# Reading a minibinder's interface with a methyltransferase

The starting design is a 72-residue minibinder with three helices, modelled against a type 11 methyltransferase from Ktedonobacterales.

Target sequence: MSDIANQQYLLGNQYQNAEKLNVRIQLHQRFSQNKYDWHRWIFDHLAFTPGAKVLELGCGPAHLWQRNLDRLPSDSSITLSDFSAGMLDEARQTLAKSSYPFTFQVIDAQAIPLPDQSLDMVIANHMLYHVPDRQKALAEIQRVLKPTGRFYAATNGRDNLKEIRELFHQVAGNYLWGEQGQLSFHLEMGEEELRQHFASVEVIRNEDQLVVTEAEPLIDYILSGSAGKDLTDEQKATLAEIIERQIATQGAVRIQKVAGLFVVHG

Starting design: EDDFFALLDLEDAIELLKKALKIFEDGKREELYKELAALYDMAEGMKDHGSYNFMFMLVLFKAIGRVLRKHQ

This is the structural model for those sequences.
């Protein structure tokens, strides 16, 4: 097979997978009641001190900073880190048009290569539940923070999107991602875990709702995962009937969005 | 934000990268192969460290597309 045909095949496969992700983005963009940007909401709570030394762990594509370029602290030292060098290349591209002097560094949160008490702020959004040894990472975060420093961590609540899991369960008799899409670090239990390492833990909740007034976007969302691909035609028809009935009788399918931010020190 | 599917999406990305590496293993497209191998290593690292979510998966699939188009 020619190189052109091989690349066209691979690009077609890549496109189909990216479309599934776009379906998920569209549901949130169209039907969230709260239109305030999540990264701007997080940033509203970050308390920068003059000359702050800041580290973000698990920065991903750097959307926190991209969406807040208009209000970056003028005299802070900001290091964006991820364990993946490839992800940091994406972060550099995201921030390429900014002249702000971000530093990029490959860091495993379980072994932070910085001195004791050297940082004013550590940020770890949507990444603590992914760390293999989270207790080791929390100990490293505590170690590198100054006594006056603060640690910020965003994550989801236990009941985030639970109505979607319930819809799938009604149709398939099981839950997506096995039993309820297990998160190892969520708002309800994360506070206790953080208090094992830190004296002060505050939780700031951001609660929202998807108000889904059209069936097709929600059906497409549920079917976009591999678990949805295993549904029979009868199960898919039942799912559509349940969703359509709720919209017809209640005006919408209402789905909880629960997220929040830990603010941590001491 | 939709971590329900993230592991399955990651496994789909790994399978796509494995197929691509097999197709180009003959060494005739050395730079394409190297970039695909780097993305494969990134995806395996995400799996090994549990460092994946919806946004990371979107970035990974977009990066695969960029690499493939760059060498078209």
């Amino acid at each position: 097979m020619s190189d052109i045909a091989n690349q066209q095949y691979l690009l077609g496969n890549q496109y189909q997978n990216a479309e599934k992700l776009n379906v998920r983005i569209q549901l949130h963009q169209r039907f969230s009641q709260n239109k305030y940007d999540w990264h701007r909401w997080i940033f509203d709570h970050l308390a920068f001190t003059p000359g702050a030394k800041v580290l973000e762990l698990g920065c991903g594509p750097a959307h926190l900073w991209q969406r807040n370029l208009d209000r970056l602290p003028s005299d802070s030292s900001i290091t964006l880190s991820d364990f993946s060098a490839g992800m940091l290349d994406e972060a550099r591209q995201t921030l390429a048009k900014s002249s702000y002097p971000f530093t990029f560094q490959v860091i495993d949160a379980q072994a932070i290569p910085l001195p004791d008490q050297s940082l004013d702020m550590v940020i770890a959004n949507h990444m603590l539940y992914h760390v293999p040894d989270r207790q080791k990472a929390l100990a490293e975060i505590q170690r590198v923070l100054k006594p006056t420093g603060r640690f910020y961590a965003a994550t989801n609540g236990r009941d985030n999107l639970k109505e979607i899991r319930e819809l799938f369960h009604q149709v398939a008799g099981n839950y997506l991602w096995g039993e309820q899409g297990q998160l190892s670090f969520h708002l309800e239990m994360g506070e206790e875990e953080l208090r094992q390492h830190f004296a002060s833990v505050e939780v700031i909740r951001n609660e929202d709702q998807l108000v889904v007034t059209e069936a097709e976007p929600l059906i497409d969302y549920i079917l976009s995962g591999s678990a949805g691909k295993d549904l029979t035609d009868e199960q898919k028809a039942t799912l559509a009937e349940i969703i359509e009935r709720q919209i017809a009788t209640q005006g919408a399918v209402r789905i909880q969005k629960v997220a929040g931010l830990f603010v941590v020190h001491g | 934000e939709d971590d329900f599917f993230a592991l399955l999406d990651l496994e789909d990305a790994i399978e796509l990268l494995k197929k691509a590496l097999k197709i180009f293993e003959d060494g005739k497209r050395e730079e394409l192969y190297k970039e695909l191998a780097a993305l494969y290593d990134m995806a395996e690292g995400m799996k090994d460290h549990g460092s994946y979510n919806f946004m990371f998966m979107l970035v990974l699939f977009k990066a695969i597309g960029r690499v493939l188009r760059k060498h078209q």

The binder's opening loop lies against target Y129, W177 and Y221, and helix 1 runs from target S226 and R24 toward L10. Helix 2 meets target F83, G86 and M87, the next loop reaches target H130, and helix 3 spans target L21, P61, E90 and Q14.

All structures and outcomes here are computed, and none has been tested experimentally. Each design is made from the template, meaning the best design so far, and compared with it.

## 1. Position 56

With F to K at position 56, does the binder hold the target as well as before?

No, it is predicted to hold less well. F56, in helix 3, rests against target G60, P61 and M87, whereas the lysine design has no reliable pose. This template may depend on that packing.

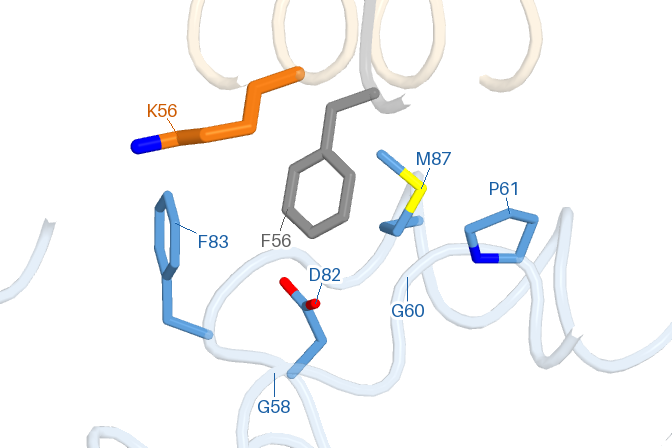
F to K at position 56, overlaid on the template's pose, with the old side chain gray, the new one orange and target residues, including P61 and M87, blue. Each close-up shows one of several predicted models, with close polar atoms joined by dashes; some don't hold up in repeat predictions, and the text doesn't count them.

## 2. Position 8

What would you expect L to E at position 8 to do to binding?

Weaken it, the prediction says. L8, in helix 1, lies against target S226. Glutamate puts a charge at that nonpolar side chain's contact, but the design cannot be placed confidently, leaving the cause open.

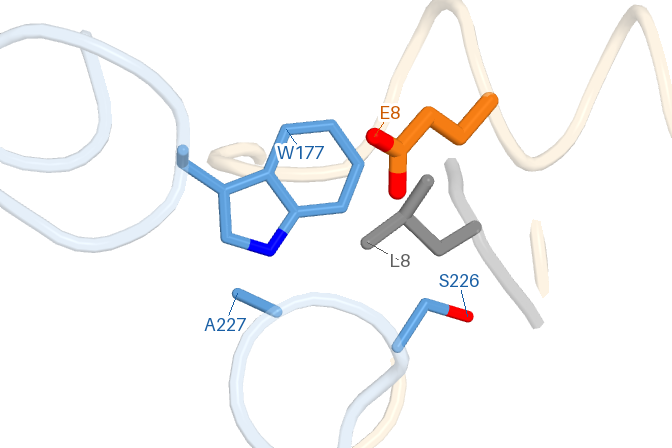
L to E at position 8, overlaid near target W177, S226 and A227.

## 3. Positions 6 and 56

Which word describes the predicted effect of A to M at position 6 with F to I at position 56?

Decline. A6, in helix 1, has no steady target contact, while F56 covers target G60, P61 and M87. No dependable pose emerges, and either the added bulk or the lost ring could be responsible.

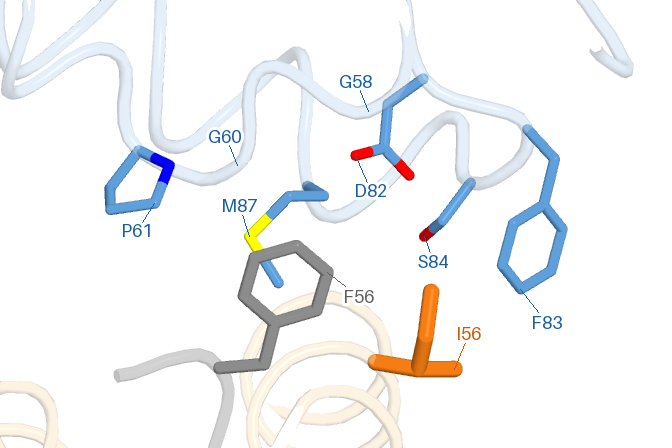
F to I at position 56, overlaid near target G60, P61 and M87.

## 4. Position 4

Would you expect F to T at position 4 to loosen the binder's hold?

Yes, the modelled hold loosens. F4, in the opening loop, leans on target W177 and G181. Threonine may be too short to replace it, although the new pose is too uncertain to confirm this.

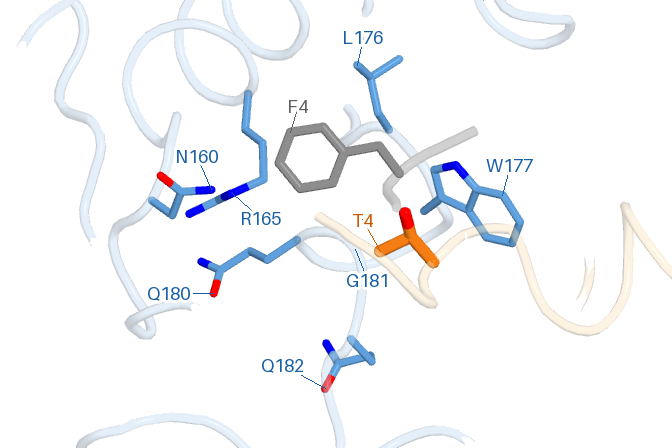
F to T at position 4, overlaid near target W177 and G181.

## 5. Position 12

Does the binder hold on as well after D to E at position 12?

No, its computed hold is weaker. D12, in helix 1, only grazes target N17 and S226. Glutamate keeps the charge and adds one methylene, yet the design finds no convincing pose. These contacts do not explain why.

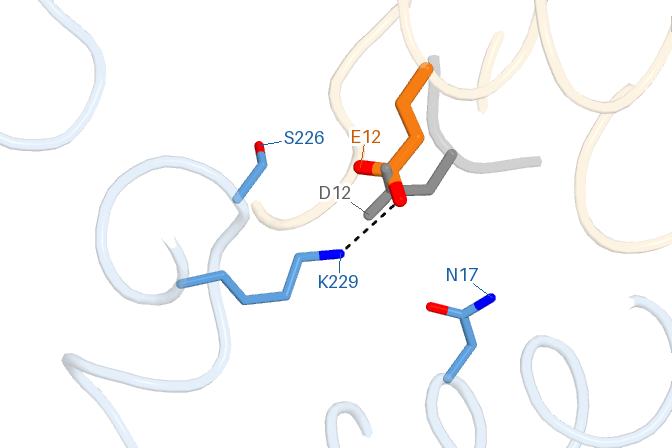
D to E at position 12, near target N17, S226 and K229.

## 6. Positions 12 and 54

What might D to S at position 12 with F to L at position 54 do to binding?

They are expected to weaken it. D12 makes little contact, while F54, in helix 3, lies across target L21, R24 and I25. Both side chains shrink, the pose becomes uncertain, and their effects cannot be separated.

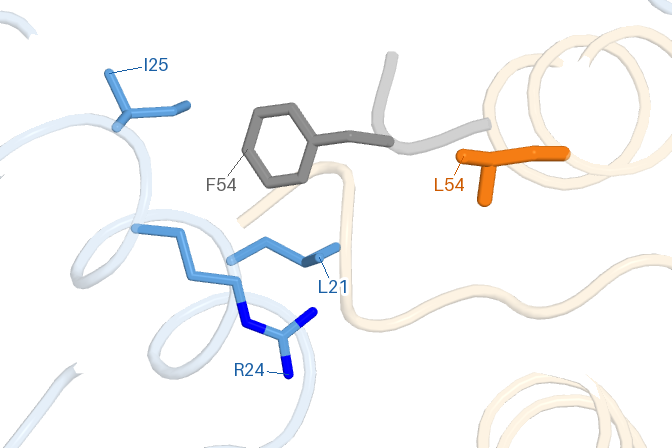
F to L at position 54, overlaid near target L21, R24 and I25.

## 7. Positions 24 and 49

What is predicted for F to I at position 24 with H to D at position 49?

Decline. F24, in helix 1, touches target L10, and H49, in helix 2, touches target F83. Losing either ring might cost packing, but there is no trustworthy pose to check. The starting design remains the template.

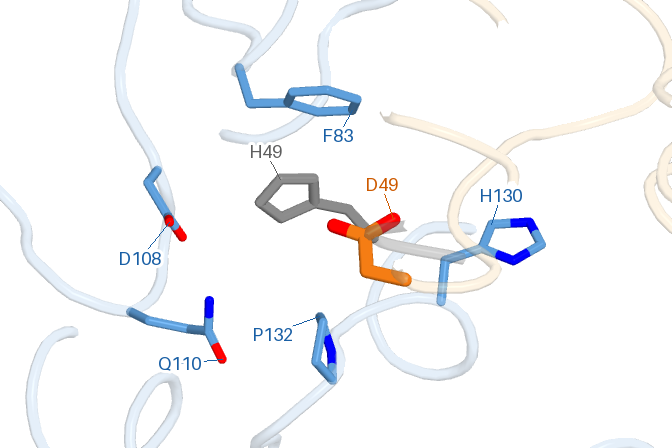
H to D at position 49, overlaid near target F83 and D108.

## 8. Positions 42 and 63

Would M to E at position 42 with A to R at position 63 loosen the hold?

No, the predicted hold tightens. In helix 2, M42 rests on target G86 and M87, whereas E42 hydrogen-bonds to target S84. In helix 3, A63 hardly reaches target E90, whereas the longer R63 lies against target G86.

The pair may work by adding a polar bond while keeping G86 covered. Nearby, binder M55 replaces F56 against target P61. Both substitutions enter the template.

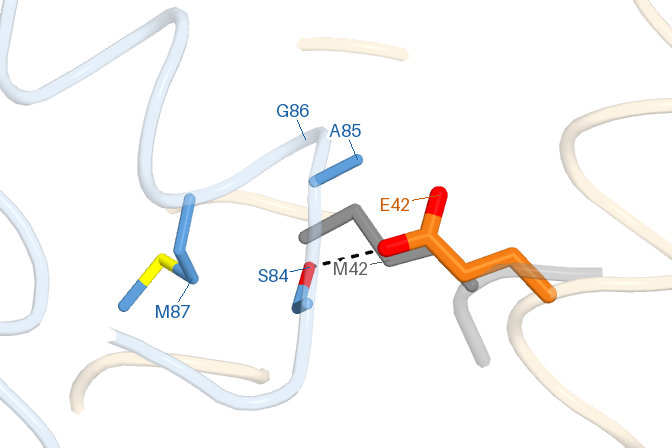
M to E at position 42, near target S84, G86 and M87.

## 9. Positions 4 and 59

With F to E at position 4 and V to T at position 59, does the binder hold on as well?

Yes, about as well in the model. E4 keeps F4's contact with target W177 but loses target L161. In helix 3, T59 resembles valine in shape and still meets target M87 and E90. That retained packing may be enough. The template is unchanged.

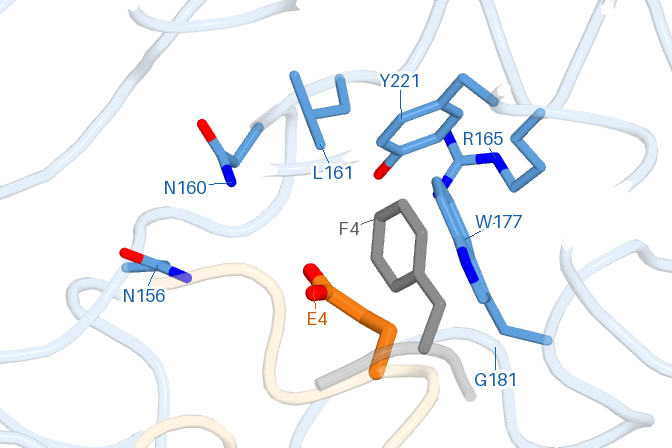
F to E at position 4, near target L161 and W177.

## 10. Positions 42 and 50

What would you expect from E to L at position 42 with G to E at position 50?

Much weaker predicted binding, with no reliable pose. Leucine cannot make E42's hydrogen bond to target S84. G50 skims target H130 from a loop that may need glycine's small size or flexibility. Either substitution could account for the drop, and neither is kept.

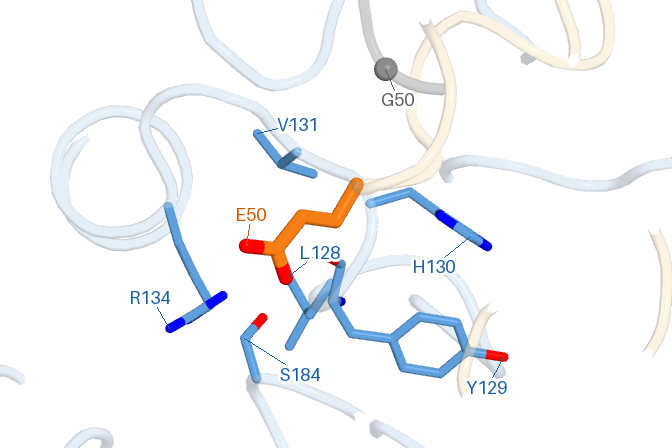
G to E at position 50, overlaid near target Y129, H130 and V131.

## 11. Positions 1 and 61

Which word sums up the predicted effect of E to M at position 1 with F to W at position 61?

Improvement. At the binder's tip, E1 only brushes target N156, whereas M1 settles against target W38. In helix 3, W61 keeps F61's backbone hydrogen bond to target Q14 and its contacts with target N17 and L21, adding packing against target Q14 and A18.

Greater nonpolar coverage at either site plausibly helps. Both substitutions are carried forward.

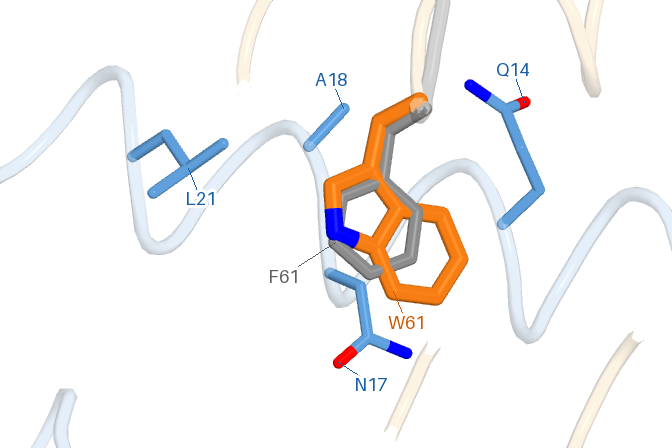
F to W at position 61, near target Q14, N17, A18 and L21.

## 12. Positions 12 and 58

Would D to A at position 12 with L to R at position 58 loosen the hold?

No, the computed hold is about the same. Alanine gives up the salt bridge that D12 now makes with target K229. In helix 3, R58 keeps L58's contact with target I25 but not L21. Binder R29 regains a salt bridge to target D3, perhaps compensating. The template stays.

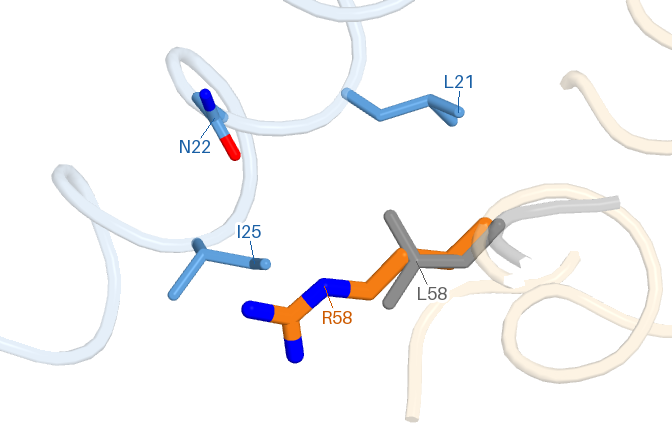
L to R at position 58, near target L21, N22 and I25.

## 13. Positions 8 and 52

Does the binder hold on as well with L to K at position 8 and Y to N at position 52?

Yes, about as well, by prediction. K8 meets target S226 as leucine does, probably through its hydrocarbon stem. N52 loses the loop's backbone hydrogen bond from Y52 to target H130, though binder N53 gains contact there. Neither substitution is kept.

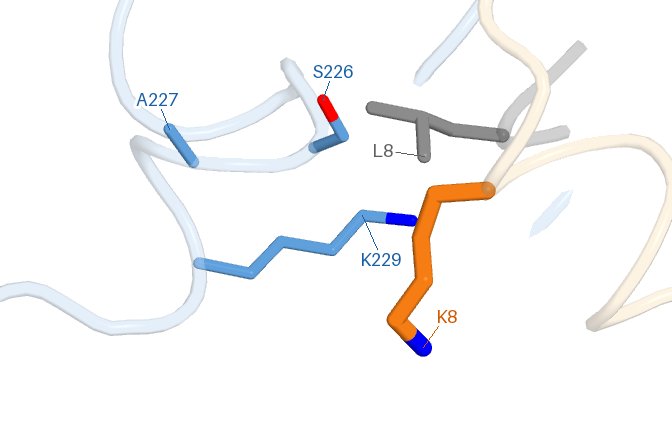
L to K at position 8, near target S226, A227 and K229.

## 14. Position 56

What, if anything, would F to V at position 56 do to binding?

It is predicted to strengthen it. F56 now touches target S84 and M87, and valine keeps only M87. Binder E42 gains packing against target S84 and a hydrogen bond to the M87 backbone, while binder Y52 gains one to target H130. In this template, removing the ring may let neighbors settle closer. V56 is carried forward.

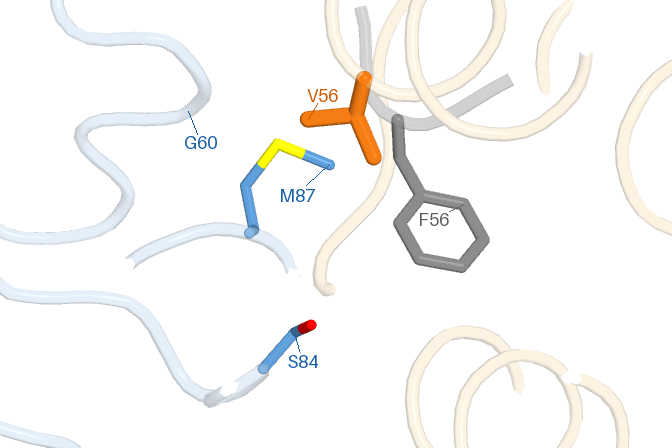
F to V at position 56, near target G60, S84 and M87.

## 15. Positions 53 and 54

What is predicted for N to K at position 53 with F to L at position 54?

Decline, and a steep one. Loop residue N53 hydrogen-bonds to the backbone of target H126, and F54 covers target L21, R24 and I25. The new design cannot be placed reliably. A long, charged lysine may fit poorly where a short amide sits, but its effect is not isolated. The template stays.

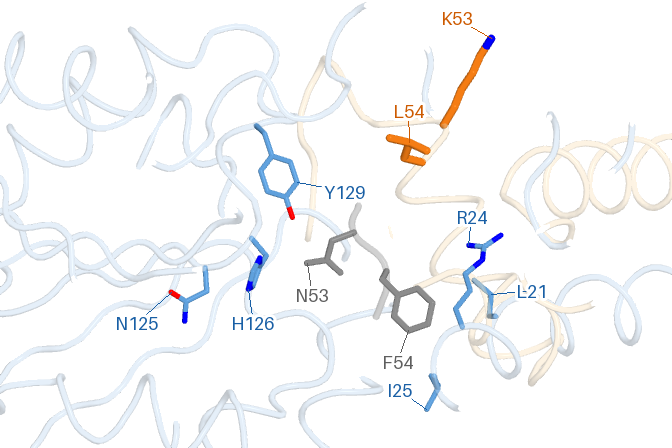
N to K at position 53 and F to L at position 54, overlaid near target H126, L21 and I25.

## 16. Positions 8 and 56

Would you expect L to E at position 8 with V to K at position 56 to loosen the hold?

No, the modelled hold tightens. L8 now only grazes target S226, whereas E8 hydrogen-bonds to its backbone and side chain. K56 keeps valine's contact with target M87, reaches target G60 and forms a salt bridge with target D82. Binder S51 also gains a hydrogen bond to D82.

Both charges find partners, which may explain the gain, and both enter the template. Each fares worse alone in the starting design, so their value seems to depend on the intervening substitutions or on each other.

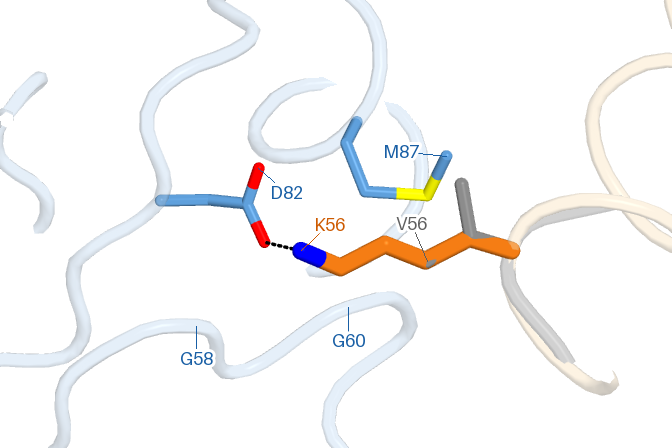
V to K at position 56, near target G60, D82 and M87.

## 17. Positions 5 and 57

With F to L at position 5 and M to V at position 57, does the binder hold on as well?

Yes, the predicted hold is similar. In helix 1, L5 keeps F5's contacts with target R24 and W177 but loses L176, Y221 and G225, which may therefore be dispensable here. Position 57, in helix 3, scarcely meets target L21 with either residue. The template is unchanged.

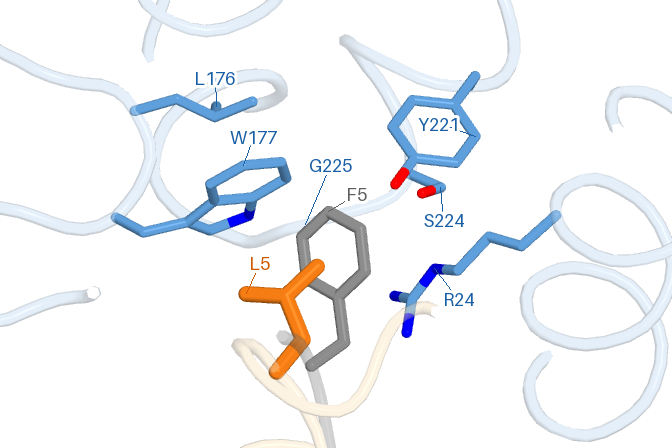
F to L at position 5, near target R24, W177 and Y221.

## 18. Positions 4 and 54

What would you expect F to E at position 4 with F to L at position 54 to do to binding?

Next to nothing, by prediction. E4 loses target L161 but keeps W177, adding contact with target L183 and a hydrogen bond to the Q182 backbone. L54 keeps target L21 and I25 while losing R24. Leucine thus appears tolerable here, despite featuring in two poorer designs. Neither substitution is kept.

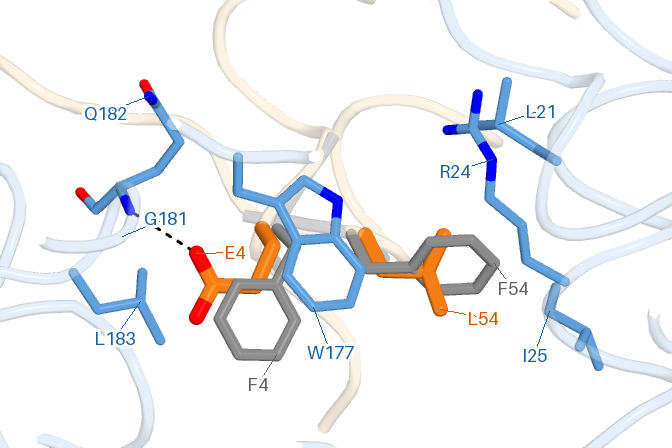
F to E at position 4 and F to L at position 54, near target W177, Q182, L21 and I25.

## What the predictions favor

The best design overall is design 16: MDDFFALEDLEDAIELLKKALKIFEDGKREELYKELAALYDEAEGMKDHGSYNFMKMLVLWKRIGRVLRKHQ

It carries M1, E8, E42, K56, W61 and R63, ranks far above the start and has a confidently predicted interface.

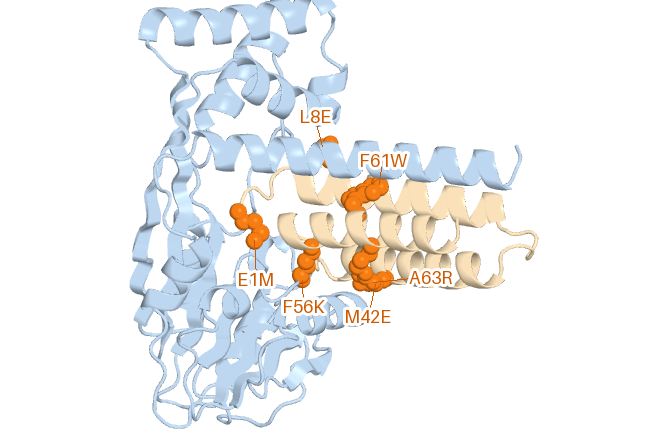
The whole final complex, with the target pale blue, the binder pale orange and side chains that differ from the start as orange spheres.

The predictions favor nonpolar coverage of the target's N-terminal helices. Binder L16, A20, I23, F24 and L68 surround target L10, binder F54 and L58 cover target L21 and I25, and a large aromatic at position 61 lies against target Q14 and N17. Elsewhere, binder M1 meets target H126, and F4 and F5 meet target W177.

They also favor polar side chains with specific partners: acids at positions 8 and 42 for target S226 and S84, lysine at 56 for target D82, and arginines at 63 and 66 for target E90. The substitutions among these arrive in pairs, so individual credit is uncertain. Binder D2, D3 and D9, never varied, bond to target H28, Y129 and R24 respectively.

Positions 4, 5, 58 and 59 tolerate paired substitutions that retain some packing. The predictions disfavor threonine at 4 and glutamate at 12 in the starting design. They most strongly disfavor the two pairs that put a long, charged residue at loop position 50 or 53, so keeping G50 and N53 is the safer choice. At positions 8 and 56, what they favor depends on the rest of the binder.